# A nanobody against the CS domain of SGT1 homolog B

A phenylalanine stands out from a β-strand of the target, the CS domain of Arabidopsis thaliana protein SGT1 homolog B, in a site bordered by lysines. Structures and binding changes alike are computed from predicted interfaces, and none is measured.

Target sequence: KPMFRHEFYQKPEEAVVTIFAKKVPKENVTVEFGEQILSVVIDVAGEEAYHLQPRLFGKIIPEKCRFEVLSTKVEIRLAKAEIITWASLE

Starting nanobody: EVQLVESGGGLVQPGGSLTLSCAASGSSSIFDLMAWYRQAPGKKRELVAGILDDGDADYADSVKGRFTISRDNAKNSVYLQMNSLRAEDTAVYYCAVYDFSSEESEHWGQGTLVTVSS

That phenylalanine is target Phe20. Below, target residues are marked as such, and all others belong to the nanobody, which is numbered sequentially rather than by an antibody scheme. Each mutant is made from and compared with the baseline, the best design so far.

## CDR1 and CDR3 at the target's strands

Problem: Mutant 1 combines Leu33Ile in CDR1 with Ser102Gly in CDR3. Leu33 rests against target Phe20 and Thr72, and the Ser102 backbone hydrogen-bonds to target Lys1. How does it rank?

Solution: It ranks about level, so the baseline stays. Ile33 keeps the leucine's partners and adds target Lys22. Gly102 preserves the hydrogen bond, presumably because that bond needs no side chain.

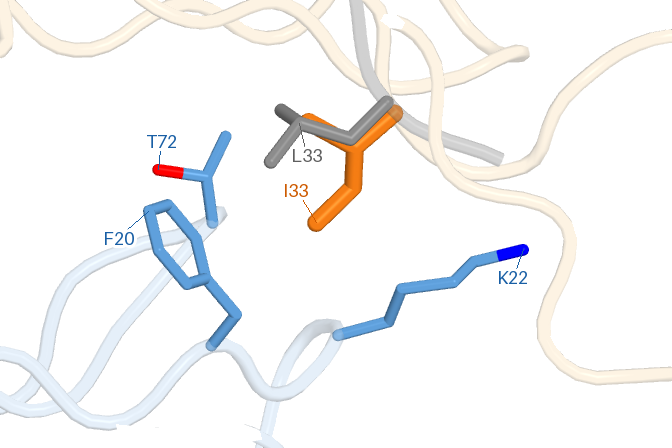
Leu33Ile beside target Phe20, Lys22 and Thr72, with the old side chain gray, the new one orange and target residues blue. Throughout, dashed lines are the polar contacts of just the one model drawn; the discussion ignores those that don't recur across predictions.

Problem: Mutant 2 carries Tyr98Ile and Ser101Asp in CDR3. Tyr98 lies against target Arg5 and hydrogen-bonds to target Glu7, while Ser101 grazes target Lys1. What happens?

Solution: Predicted affinity holds steady, and neither mutation is kept. Ile98 only brushes target Arg5, and Asp101 has no stable partner. New contacts elsewhere, including a salt bridge from Asp61 to target Arg66, may compensate.

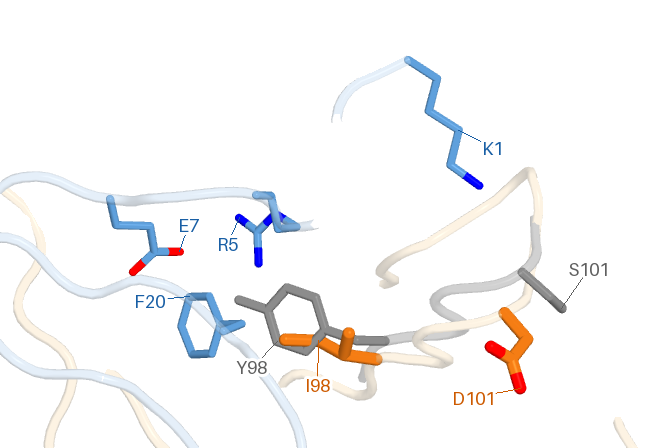
Tyr98Ile and Ser101Asp with target Lys1, Arg5, Glu7 and Phe20.

Problem: Mutant 3 has Tyr98Ile alone, removing the side chain that meets target Arg5 and Glu7. Does the ranking move?

Solution: Hardly, and the baseline stands. Ile98 settles against target Phe20, and Arg45 forms a salt bridge with target Glu7, while Glu106 loses its bridge to target Arg5. Gains and losses appear to cancel.

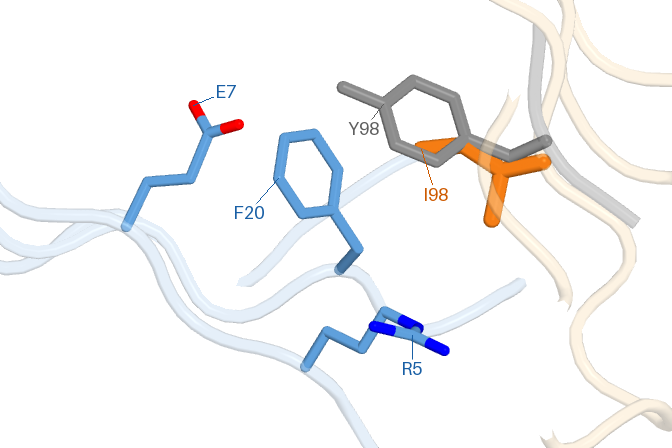
Tyr98Ile with target Arg5, Glu7 and Phe20.

## The CDR loops around the site

Problem: Mutant 4 pairs Ile51Gln in CDR2 with Ser101Glu. Ile51 lightly touches target Thr72, as Ser101 does target Lys1. What follows?

Solution: It ranks far lower and is dropped. No reliable pose emerges, so contacts cannot explain the fall. Position 51 usually faces a nanobody's core, where glutamine could unsettle CDR2, but neither mutation is tested alone.

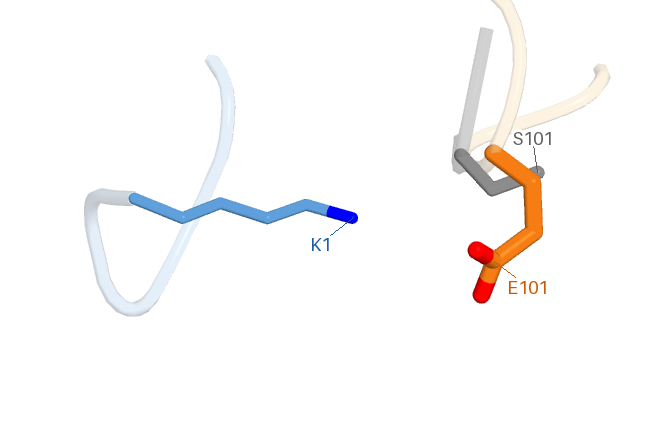
Ser101Glu near target Lys1, with the old binder laid onto the new pose.

Problem: Mutant 5 joins Leu33Ile to Glu106Pro in CDR3. Leu33 contacts target Phe20 and Thr72. Glu106 forms a salt bridge with target Arg5 but sits near the like charge of target Glu7. How does the pair fare?

Solution: The ranking is essentially unchanged, and the baseline stays. Ile33 keeps the same partners, Pro106 skims target Glu7, and framework Tyr37 trades target Glu7 for target Phe20. Relief from repulsion may be offset by the lost polar bonds.

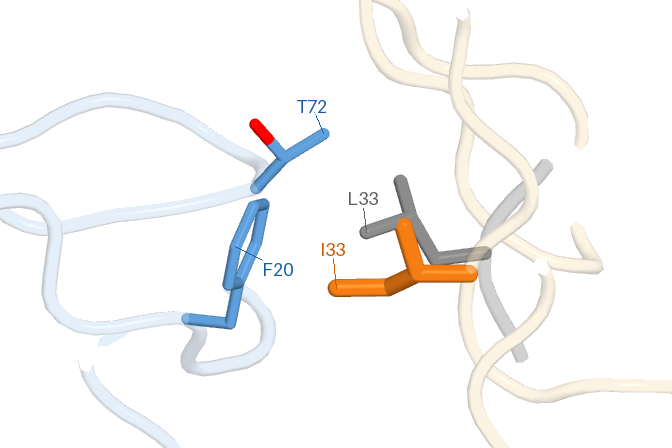
Leu33Ile with target Phe20 and Thr72.

Problem: Mutant 6 introduces Asp54Trp in CDR2 and Ser102Tyr. Asp54 forms a salt bridge with target Lys23, and the Ser102 backbone bonds to target Lys1. What is the effect?

Solution: Predicted affinity falls sharply, and both mutations are discarded. The binder's placement becomes uncertain. Losing the charge pair, adding bulky rings, or both could be responsible.

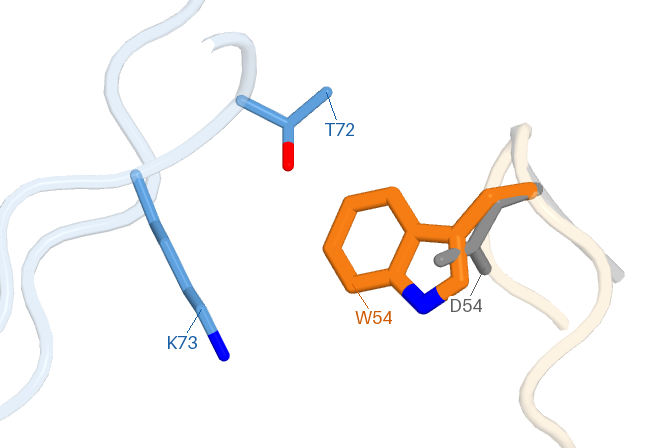
Asp54Trp near target Thr72 and Lys73, with the old binder superposed on the new pose.

Problem: Mutant 7 carries only Glu106Met, replacing the acid that pairs with target Arg5 and lies near target Glu7. Where does it rank?

Solution: It ranks higher and becomes the baseline. Met106 lies against target Phe20, and Phe100 gains contact with target Ala21. Proline also removed the charge, without a gain in mutant 5, so methionine's flexible, nonpolar reach probably contributes in this setting.

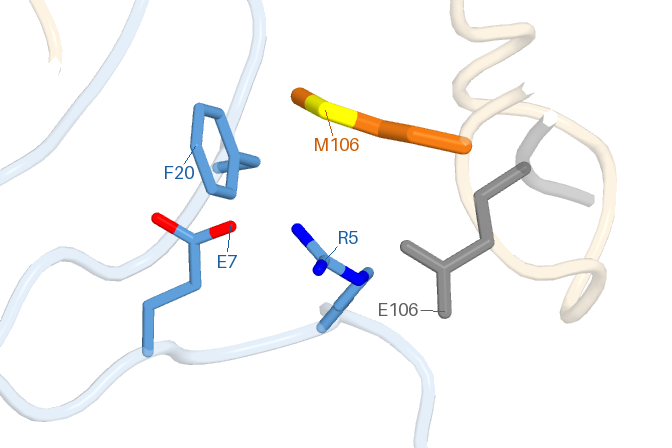
Glu106Met with target Arg5, Glu7 and Phe20.

Problem: Mutant 8 combines Gly50Ser in CDR2 with Met106Trp. Gly50 just reaches target Thr72, and Met106 touches target Phe20. What do the larger residues do?

Solution: The mutant ranks far lower, so Gly50 and Met106 stay. Crowding at either position is plausible, but there is no dependable pose to show it.

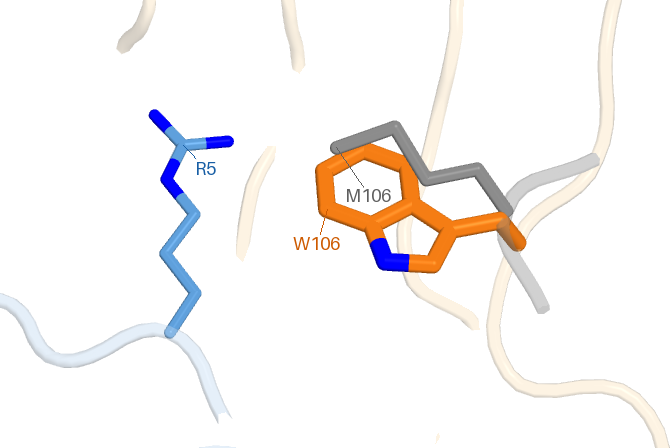
Met106Trp near target Arg5, with the old binder overlaid on the new pose.

## CDR2 and CDR3 at the target's basic residues

Problem: Mutant 9 has Asp56Gln in CDR2 and Tyr98Asp. Asp56 lies along target Lys23 and forms a salt bridge with it, while Tyr98 leans on target Arg5. How does predicted affinity respond?

Solution: It falls steeply, and the baseline is retained. The complex cannot be modelled with confidence. The cause may be the lost salt bridge, a new acid near target Glu7, or both.

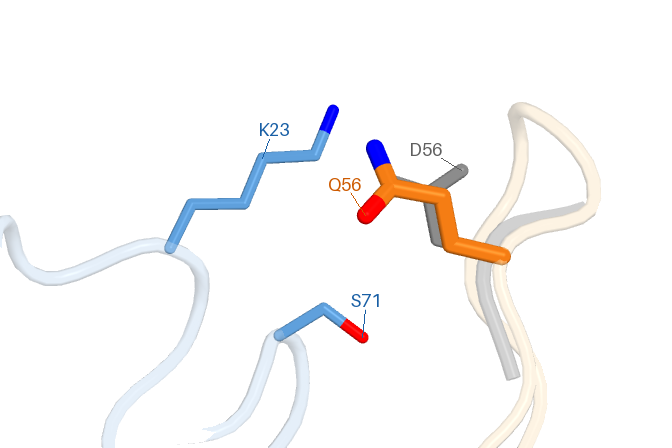
Asp56Gln with target Lys23 and Ser71.

Problem: Mutant 10 makes Asp53Glu in CDR2, lengthening the acid that pairs with target Lys22. Does length matter?

Solution: The mutant ranks about the same and is not adopted. Glu53 keeps the salt bridge, although Asp56 loses its packing against target Lys23. Charge seems to matter more here than exact reach.

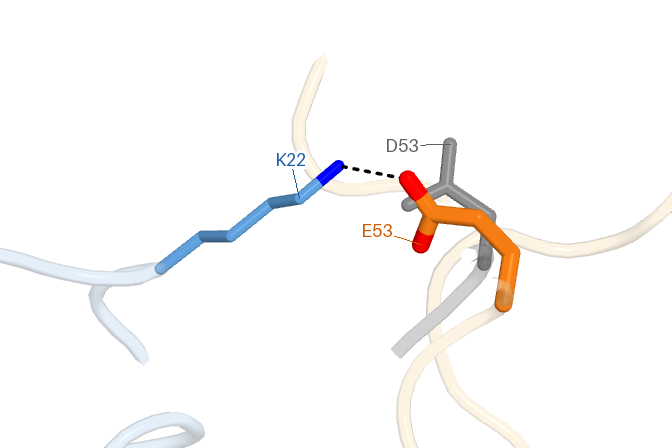
Asp53Glu with target Lys22.

## CDR3 and CDR1 from the target's N-terminus to its Phe20

Problem: Mutant 11 makes Tyr98Ile with Met106 present. Tyr98 rests on target Arg5. What happens in this setting?

Solution: Predicted affinity barely shifts, and Tyr98 stays. Ile98 meets target Phe20 as Met106 loses it, suggesting that one contact substitutes for the other. Added packing against target Lys1 and Pro2 brings no net gain.

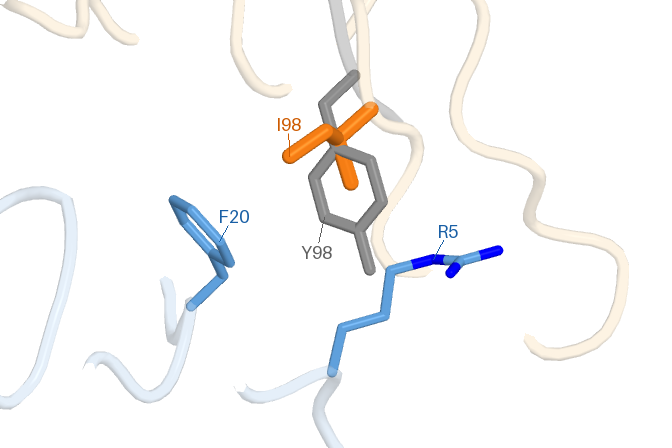
Tyr98Ile with target Arg5 and Phe20.

Problem: Mutant 12 couples Tyr98Phe with Glu103Asp in CDR3. Tyr98 contacts target Arg5, and Glu103 lies against target Lys1. How does it compare?

Solution: It ranks slightly higher, and both mutations enter the baseline. Phe98 stays on target Arg5, while Asp103 keeps touching target Lys1 and adds a salt bridge to it. That bridge may explain the small gain, but the two mutations are not separated.

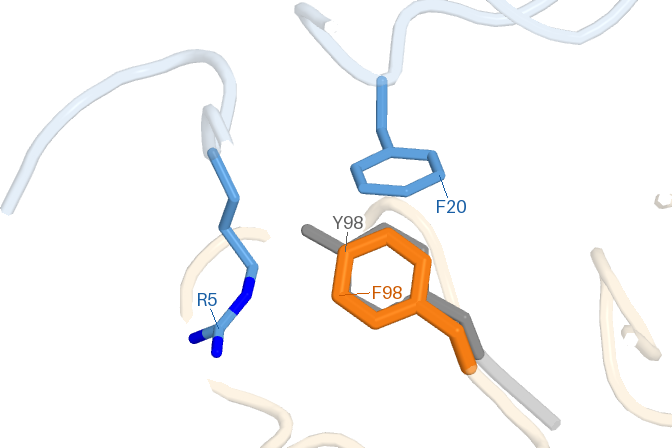
Tyr98Phe with target Arg5 and Phe20.

Problem: Mutant 13 carries Leu33Ile alone, reshaping the side chain that meets target Phe20 and Thr72. What is the result?

Solution: Predicted affinity falls, so Leu33 stays. Ile33 only grazes those residues, although Phe100 and Asp103 gain contacts near the target's N-terminus. Branching closer to the backbone may fit less well among these particular neighbours.

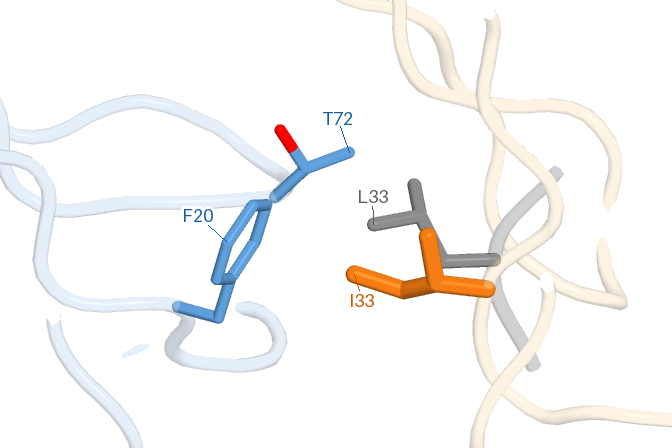
Leu33Ile with target Phe20 and Thr72.

Problem: Mutant 14 pairs Ser28Thr in CDR1 with Phe98Ile. Ser28 has no lasting target contact, and Phe98 sits against target Arg5. Where does it place?

Solution: It places about level, and neither mutation is carried forward. Thr28 also lacks a partner, Ile98 contacts target Phe20, and the CDR3 backbone gains hydrogen bonds to target Lys1. The change of partners appears to be an even trade.

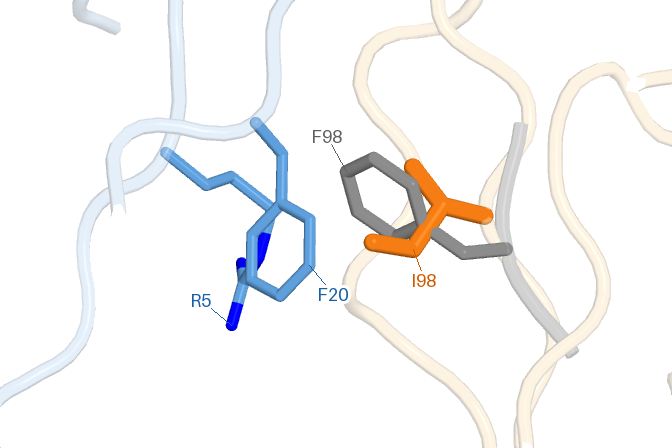
Phe98Ile with target Arg5 and Phe20.

Problem: Mutant 15 combines Leu33Ile and Phe98Ile. Leu33 touches target Phe20 and Thr72, and Phe98 touches target Arg5. How does it rank?

Solution: It ranks higher and becomes the baseline. Both isoleucines press against target Phe20, Asp32 gains packing against target Lys22, and Phe100 exchanges target Ala21 for target Met3 and Phe4. Neither mutation helps without the other in mutants 13 and 14, so their shapes probably complement each other around the ring.

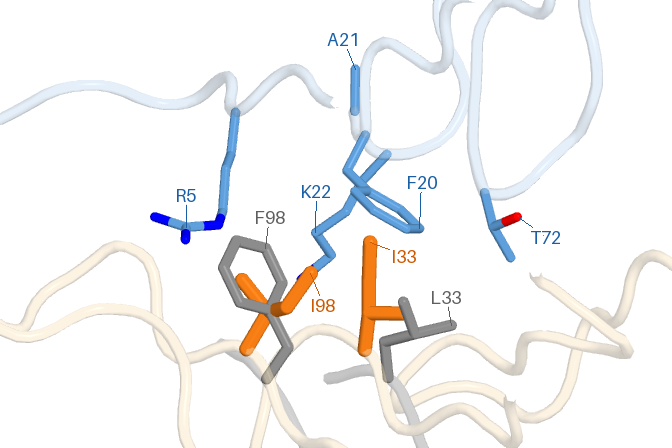
Leu33Ile and Phe98Ile with target Arg5, Phe20, Ala21, Lys22 and Thr72.

## CDR3 and CDR2 at target Arg5 and Lys22

Problem: Mutant 16 makes Met106Ala. In the current baseline, Met106 rests against target Arg5. What does shortening it do?

Solution: Predicted affinity is about the same, and Met106 is retained. Ala106 has no steady contact, and Ser105 loses its hydrogen bond to target Arg5. Phe100 and the backbones of Asp99 and Ser102 engage that arginine instead, which may compensate.

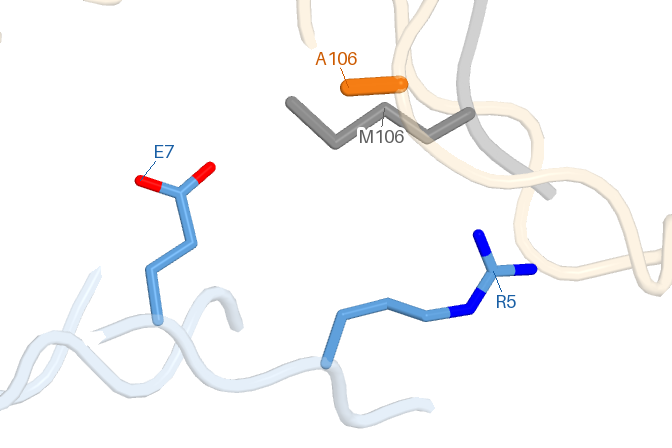
Met106Ala with target Arg5 and Glu7.

Problem: Mutant 17 carries Asp53Pro and Met106Asp. Asp53 forms a salt bridge with target Lys22, and Met106 contacts target Arg5. What follows?

Solution: It ranks far lower and is set aside, with no trustworthy pose. Proline removes a charge and constrains CDR2, while aspartate returns an acid to the vicinity of target Glu7. Either could contribute.

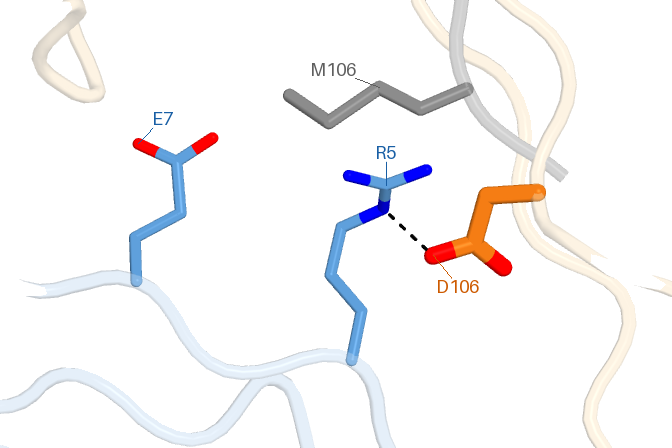
Met106Asp with target Arg5 and Glu7.

## The whole interface

The best design is mutant 15, which carries Leu33Ile, Tyr98Ile, Glu103Asp and Glu106Met relative to the start. It ranks far higher than the starting nanobody, and its interface is predicted with moderate confidence.

Final sequence: EVQLVESGGGLVQPGGSLTLSCAASGSSSIFDIMAWYRQAPGKKRELVAGILDDGDADYADSVKGRFTISRDNAKNSVYLQMNSLRAEDTAVYYCAVIDFSSDESMHWGQGTLVTVSS

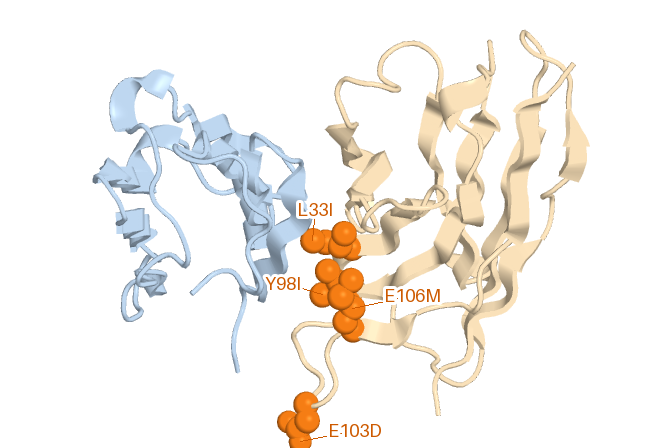
The final complex, with the target pale blue, the binder pale orange and side chains that differ from the start as orange spheres.

The predictions favor nonpolar side chains around target Phe20, supplied by Ile33, Leu47, Ile98 and Phe100. The two isoleucines help as a pair, whereas either without the other is neutral or worse. At position 106, near target Arg5 and Glu7, methionine ranks above glutamate, and alanine does about as well as methionine once both isoleucines are present.

Around this centre, the favored designs meet lysines with acids: Asp32 and Asp53 at target Lys22, Asp54 and Asp56 at target Lys23, and Asp103 at target Lys1. Glutamate also serves at position 53. Tyr37 hydrogen-bonds to target Glu7, and Asp58 to target Ser71 and Thr72, though no mutant tests either position.

The predictions disfavor the mutants that remove a CDR2 acid, and those that put polar side chains at positions 50 or 51. Each also carries a CDR3 mutation, either a large aromatic at 102 or 106 or an acid at 98, 101 or 106, so it is these combinations that the predictions advise against.